# Designing a minibinder against an Mth938-like domain

The target is an Mth938-like domain-containing protein from Pseudomonadota, and the sequence shown may be one domain of it.

Target sequence: MKFSEEGKNTEQRIQAYGEDWVRINNQQLNQACIVSHNQLLTDWKVTHFSQLEPVQLKTLLDCDADVFIIGTGKKQQLPSPTIHRALIEQGKGFEIMTTAAACRTYNVLLGEGRKVACALFFDTGLVA

The binder is a helical miniprotein of 63 residues.

Starting design: MSRDERSLRFWYRQLRREYEAHKEEGDARAAVLELFRNMKSIYKDDPRLRRLIERAMERFLNQ

A model of the two together, with the target as the first chain:
Amino acid sequence: MKFSEEGKNTEQRIQAYGEDWVRINNQQLNQACIVSHNQLLTDWKVTHFSQLEPVQLKTLLDCDADVFIIGTGKKQQLPSPTIHRALIEQGKGFEIMTTAAACRTYNVLLGEGRKVACALFFDTGLVA
Amino acid sequence: MSRDERSLRFWYRQLRREYEAHKEEGDARAAVLELFRNMKSIYKDDPRLRRLIERAMERFLNQ
């Protein structure tokens, strides 16, 4: 009889990324998603960072993580006052950057054994 | 760390990231100034946040 191996061997590492796509867990994605060490959410009901409201942000903040990263797309974008306040008030570390930088930062923190959750946005999600 | 200190650190990091993103292209100073102006415009109705953004810029310029 053989026991199952532990789930840590299946960490959700970002395998590759480009200008408007990412590959996670052998899936190529080009729509907004949340990745953390133990899950990948692809049915997140927000398309672009500029449309993020507190209700969608809560999905990220509810992840089992000590540090949150938001990739805003090809260019760095500023949060609304409401989103900034929510991020400050939740008390854990957070960073906002381009999606390419977010992918690199996420992989670094994941490799250090940190509990990190990352929201990734893309400029179009789909080719317009 | 207080909410103000976390907010100041956040704004400072945004300015630093903008600088790093443009330093190889030779226009990093202009890009940071544009970002700073955008920050003040977006948050113009919150004097406390505007003051924190200005302090973050002062800190950035002093490094």
């Amino acid at each position: 009889m053989k026991f199952s191996e532990e789930g840590k061997n299946t960490e959700q590492r970002i395998q590759a990324y480009g200008e408007d796509w990412v590959r996670i867990n052998n899936q190529q994605l080009n729509q907004a998603c949340i990745v953390s060490h133990n899950q990948l959410l692809t049915d997140w009901k927000v398309t672009h960072f500029s449309q993020l409201e507190p209700v969608q942000l809560k999905t990220l903040l509810d992840c089992d993580a000590d540090v949150f990263i938001i990739g805003t797309g090809k260019k760095q974008q500023l949060p609304s006052p409401t989103i900034h306040r929510a991020l400050i008030e939740q008390g854990k570390g957070f960073e906002i950057m381009t999606t390419a930088a977010a992918c690199r930062t996420y992989n670094v923190l994941l490799g250090e054994g940190r509990k990190v959750a990352c929201a990734l946005f893309f400029d179009t999600g789909l080719v317009a | 760390m207080s909410r103000d200190e976390r907010s100041l650190r956040f704004w400072y990091r945004q300015l630093r990231r903008e600088y790093e993103a443009h330093k190889e292209e030779g226009d990093a100073r202009a890009a940071v100034l544009e970002l700073f102006r955008n920050m003040k415009s977006i948050y113009k109705d919150d004097p406390r946040l505007r003051r924190l953004i200005e302090r973050a810029m002062e800190r950035f310029l002093n490094q």

The target's site includes a loop (Gln76 to Ser80), a helix bearing Pro81, His84, Arg85, Ile88 and Glu89, and a strand (Phe94 to Ile96). At the start, binder helix 1 lies against the helix and strand, while helix 2 covers Leu78 through Pro81. All structures and binding effects here are model predictions, and experiments might show something different.

Each mutant is built on the running best, initially the starting design, and compared with it. Edits always refer to the binder.

## Ser2→Thr, Arg3→Asp and Asn38→Glu

This mutant is predicted to bind more tightly and becomes the running best. In helix 2, Glu38 packs against target Leu78, which Asn38 only grazed, perhaps because the longer side chain reaches farther. Asp3, in helix 1, still touches target Ile88 but gives up arginine's salt bridge to Glu89. Position 2 makes no lasting contact either way, and no edit can be credited alone.

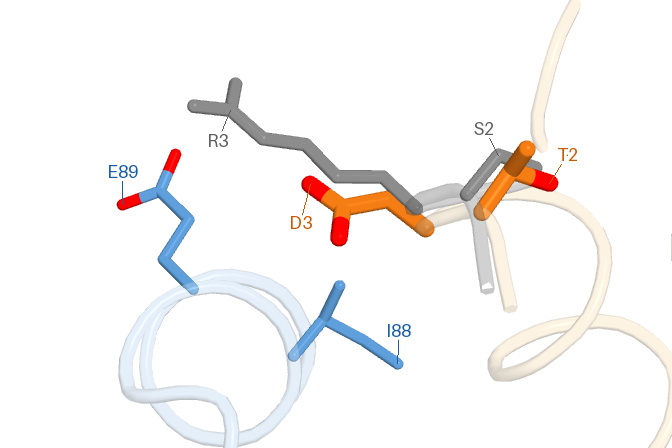
Arg3→Asp and Ser2→Thr near target Ile88 and Glu89, with old side chains gray, new ones orange and target residues blue. Only one of the repeated predictions is pictured each time, with dashes for its possible hydrogen bonds; the discussion ignores those that don't recur across predictions.

## Asp3→Glu and Arg13→Leu

The pair is expected to reduce affinity sharply. Glu3 touches target Ile88 as Asp3 did. Leu13, in helix 1, hardly reaches target Glu95 and cannot replace arginine's salt bridge to it, the likelier cause of the loss.

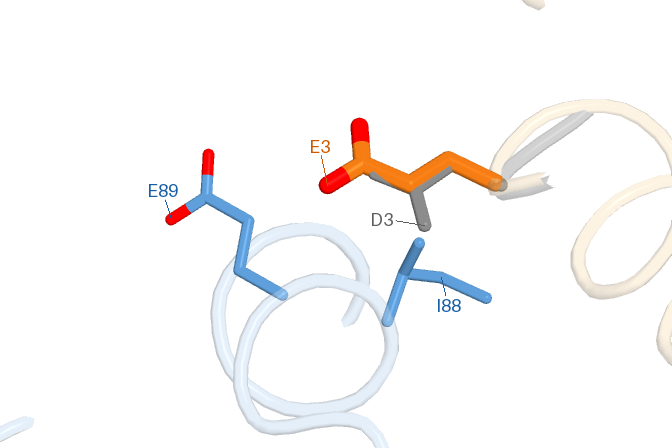
Asp3→Glu beside target Ile88 and Glu89.

## Arg6→Ala and Glu38→Tyr

Predicted binding is far weaker, and the model cannot place the binder reliably. Arg6, in helix 1, hydrogen-bonded to the backbone of target Ile88 and touched Gly91, a reach alanine lacks. Tyrosine also brings a bulky ring where Glu38 met target Leu78.

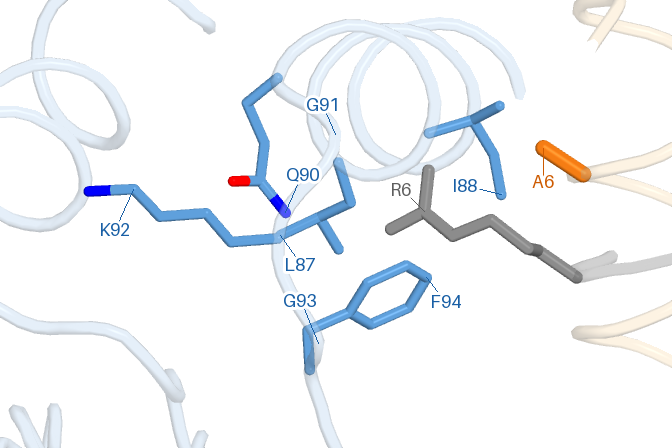
Arg6→Ala with target Ile88, Gly91 and their neighbors.

## Phe10→Trp, Gln14→Asn and Ile42→Val

These edits are predicted to impair binding. Trp10, in helix 1, keeps phenylalanine's contacts with target Pro79, His84, Phe94 and Ile96 and adds a hydrogen bond to the Phe94 backbone. The shorter Asn14 retains a hydrogen bond to target Gln76 but loses the backbone-mediated bonds to Gln76 and Ile96. Val42, in helix 2, holds target Leu78 but no longer Pro81. The shortened side chains may be responsible, though contacts shift elsewhere too.

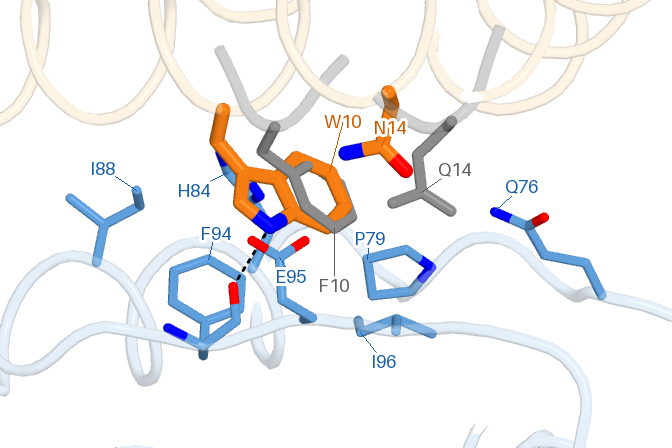
Phe10→Trp and Gln14→Asn among target Gln76, Pro79, His84, Phe94 and Ile96.

## Arg6→Gln, Arg13→Glu and Glu38→Asp

This combination is expected to reduce affinity greatly and yields no dependable pose. Glu13 would put a negative charge beside target Glu95, the former partner of Arg13. Gln6 and Asp38 also shorten side chains that reached target Ile88 and Leu78, respectively.

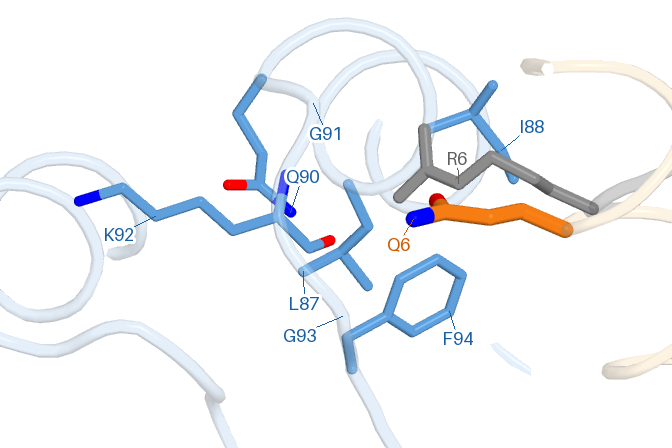
Arg6→Gln near target Ile88 and Gly91.

## Ser7→Ala and Tyr43→Glu

The mutant is predicted to bind much more weakly. Ala7, in helix 1, lacks the hydroxyl that hydrogen-bonded to target His84. Glu43, in helix 2, still touches target Pro81 but loses tyrosine's packing on Ser80 and its bond to the Pro79 backbone. Binder Met39 also leaves Leu78. Either lost hydroxyl could matter.

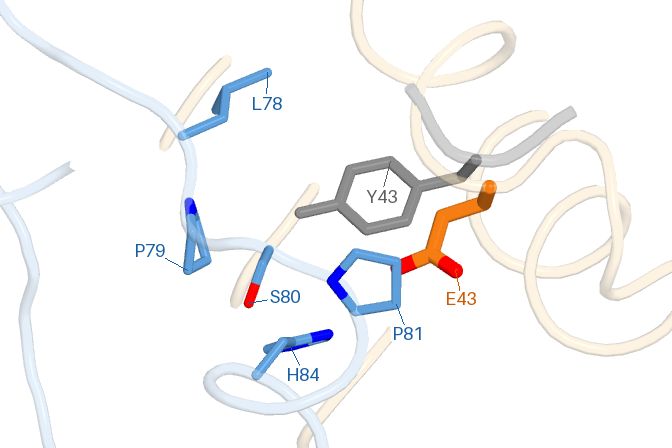
Tyr43→Glu beside target Pro79, Ser80 and Pro81.

## Ser7→Ile, Glu18→Ala and Leu35→Ile

Predicted affinity falls steeply, and the binder's placement is uncertain. Ile7 cannot make serine's hydrogen bond to target His84, and its bulk may crowd the site. Glu18 only brushed target Gln76, while Ile35 reshapes a helix 2 side chain that rested on Leu78.

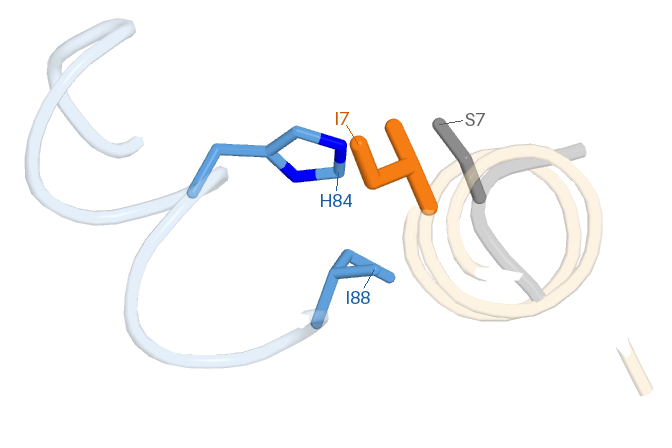
Ser7→Ile, overlaid on the earlier pose, with target His84 and Ile88.

## Leu35→Gln, Glu38→Leu and Ile42→Arg

Together these are predicted to impair binding severely, leaving no trustworthy complex. All the original residues packed on target Leu78, with Ile42 also touching Pro81. A charged arginine may suit that nonpolar patch poorly, but its effect is not isolated.

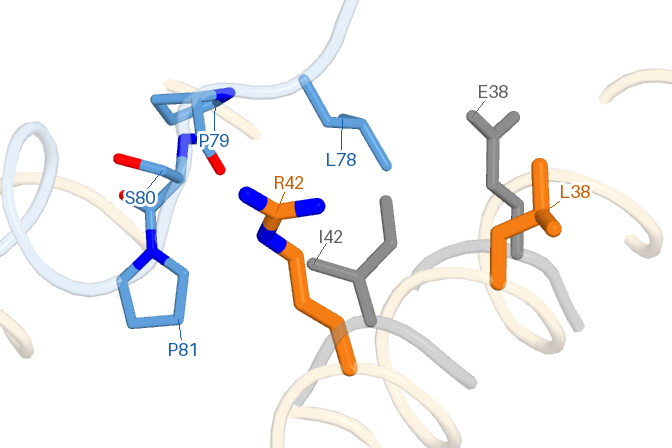
Ile42→Arg and Glu38→Leu, overlaid on the earlier pose, along target Leu78 to Pro81.

## Glu18→Gln, Met39→Trp and Leu49→Met

A large drop in affinity is expected, with the binding arrangement unresolved. Flexible Met39, in helix 2, lay against target Leu78, where rigid tryptophan may not fit. Met49 alters a helix 3 side chain that packed on target His84, while position 18 was peripheral.

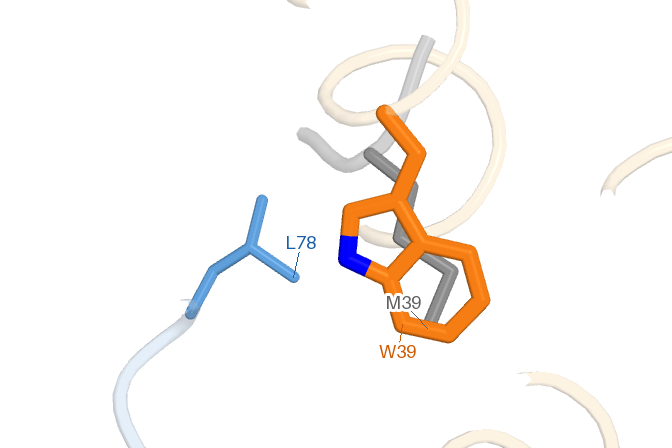
Met39→Trp beside target Leu78.

## Trp11→Glu and Arg17→His

This pair is predicted to bind far more weakly, and no convincing pose emerges. In helix 1, Glu11 removes an aromatic surface from target His84. Histidine, shorter and mostly neutral, is unlikely to reproduce Arg17's salt bridge to target Glu95 or its packing on Met97.

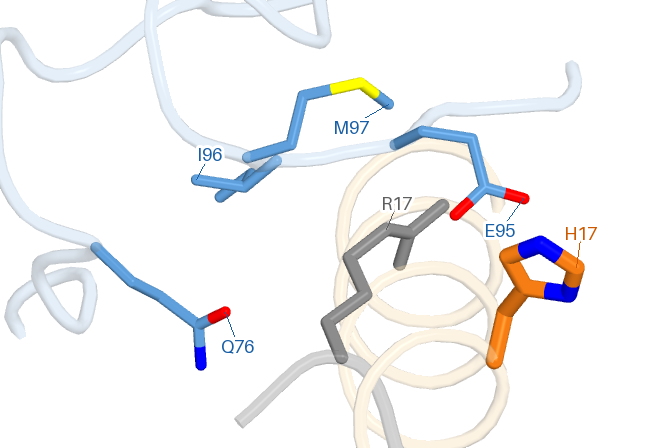
Arg17→His, overlaid on the earlier pose, near target Glu95 and Met97.

## Arg6→Lys, Gln14→Glu and Glu25→Ala

The edits are expected to reduce affinity substantially. Lys6 packs on target Ile88 without arginine's backbone hydrogen bond. Glu14 still bonds to target Gln76 but not to the Ile96 backbone, and its charge may be unwelcome near Glu95. Position 25 stays clear of the target. Binder Arg13, Arg17 and Met39 also lose packing.

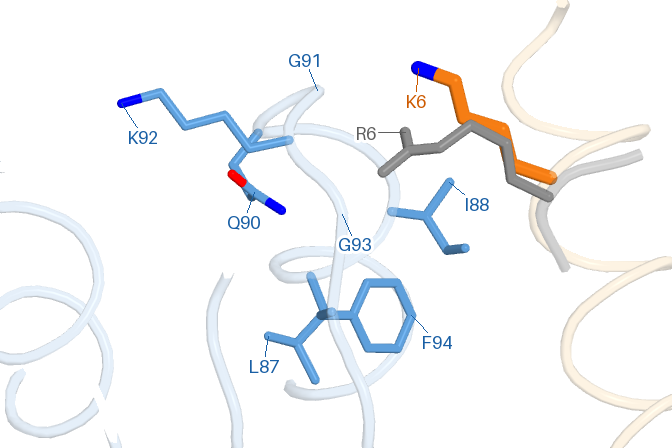
Arg6→Lys near target Ile88 and Gly91.

## Phe10→Trp and Trp11→Phe

Swapping these aromatics is predicted to improve binding, and the mutant becomes the running best. Trp10 keeps phenylalanine's partners and extends to target Leu78, while Phe11 still packs on His84. Binder Asp46 gains a salt bridge to target Arg85, and Leu49 reaches Pro81.

These gains apparently outweigh Asp3's approach to the like-charged Glu89, reduced packing by Arg13, and lost backbone hydrogen bonds involving Arg6 and Gln14. Trp10 also appeared in a mutant predicted to bind more weakly, so any benefit may depend on the accompanying residues.

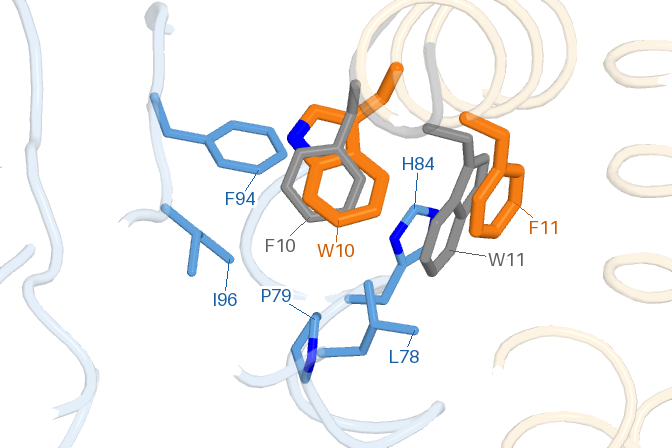
Phe10→Trp and Trp11→Phe against target Leu78, Pro79, His84, Phe94 and Ile96.

## Met39→Arg and Leu49→Val

Binding is predicted to be much weaker, with no reliable docking. Arg39 brings charge to where methionine met target Leu78. Valine may be too short to cover target Pro81, His84 and Arg85 as Leu49 did.

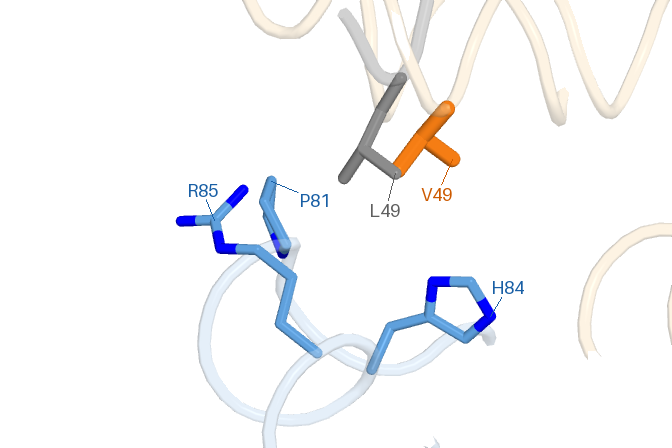
Leu49→Val facing target Pro81, His84 and Arg85.

## Ser7→Val, Gln14→Tyr and Leu49→Phe

This mutant is expected to lose a great deal of affinity despite new contacts. Tyr14 packs on target Gln76, Leu78 and Ile96 and bonds to the Gln77 backbone, where glutamine now made only glancing contact. However, Val7 trades the His84 hydrogen bond for packing on target Ile88, and Phe49 loses Pro81. Those losses may dominate.

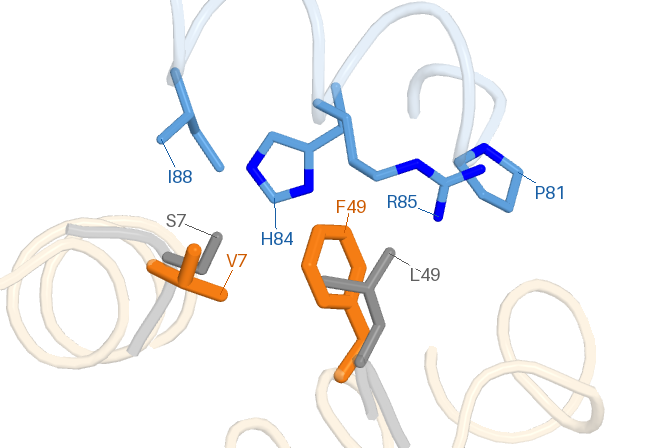
Leu49→Phe and Ser7→Val along target Pro81, His84, Arg85 and Ile88.

## Arg13→Leu, Leu35→Val and Tyr43→Val

The set is predicted to impair binding heavily, and the pose is in doubt. Leu13 again removes a positive partner for target Glu95. Val43 cannot make tyrosine's hydrogen bond to the Pro79 backbone, and Val35 has less reach toward Leu78.

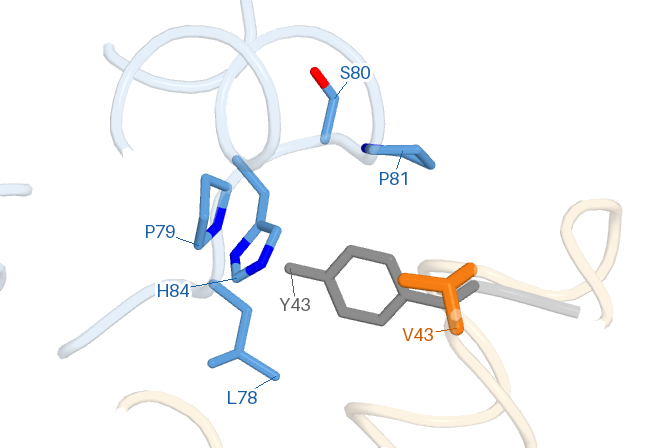
Tyr43→Val, overlaid on the earlier pose, beside target Pro79 and Pro81.

## Ser7→Val and Leu49→Glu

Predicted binding weakens markedly. Val7 again meets target Ile88 instead of bonding to His84. Glu49 loses leucine's packing and only skims target Arg85, forming no salt bridge. Opposite charge appears to be a poor substitute for nonpolar fit here.

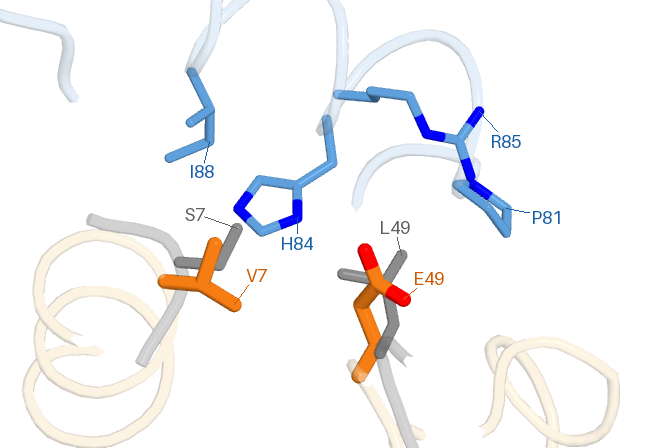
Leu49→Glu and Ser7→Val with target Pro81, His84, Arg85 and Ile88.

## Leu35→Lys and Asp46→Asn

Affinity is expected to stay about the same, so the running best stands. Lys35 exchanges packing on target Leu78 for a hydrogen bond to Gln76. Asn46, in a binder loop, loses the Arg85 salt bridge, while Trp10 leaves Leu78 and Leu49 leaves Pro81. Either these contacts are modest contributors or the new bond offsets their loss.

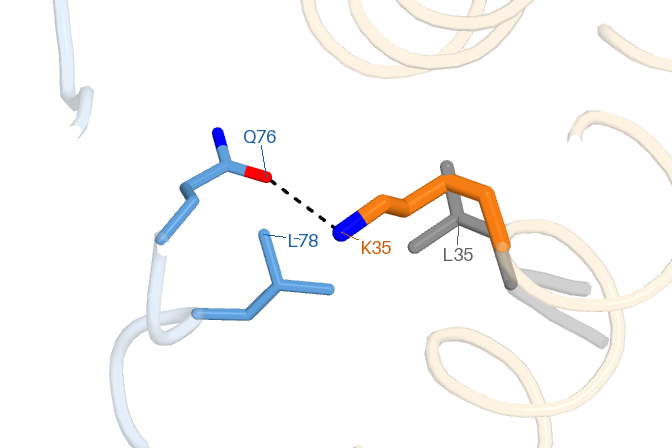
Leu35→Lys near target Gln76 and Leu78.

## What this target wants from a binder

The overall best carries Ser2→Thr, Arg3→Asp, Asn38→Glu, Phe10→Trp and Trp11→Phe. It is predicted to bind far more tightly than the starting design, with a confidently modelled interface.

Final design: MTDDERSLRWFYRQLRREYEAHKEEGDARAAVLELFREMKSIYKDDPRLRRLIERAMERFLNQ

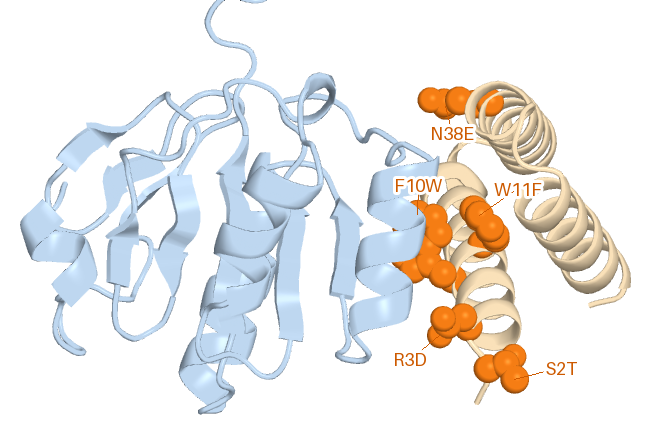
The final complex, with the target pale blue, the binder pale orange and side chains changed from the start as orange spheres.

Because every mutant combines edits, preferences at single positions are inferences. On binder helix 1, the predictions favor Trp10 across the target's nonpolar patch from Leu78 and Pro79 to Phe94 and Ile96, paired with Phe11 against His84. They also favor a small hydrogen-bonding Ser7 at His84, a long Arg6 over Ile88, and positive Arg13 and Arg17 at Glu95.

On helix 2, they favor Glu38, Met39 and Ile42 around target Leu78, with Tyr43 bonding to the Pro79 backbone. On helix 3, a medium-sized nonpolar Leu49 suits target Pro81, His84 and Arg85. Binder positions 35 and 46 appear more tolerant, at least when changed together.

The predictions argue against nonpolar residues at binder position 7, removing the positive charges facing target Glu95, introducing charge at 39, 42 or 49, and losing the aromatic rings at 11 or 43.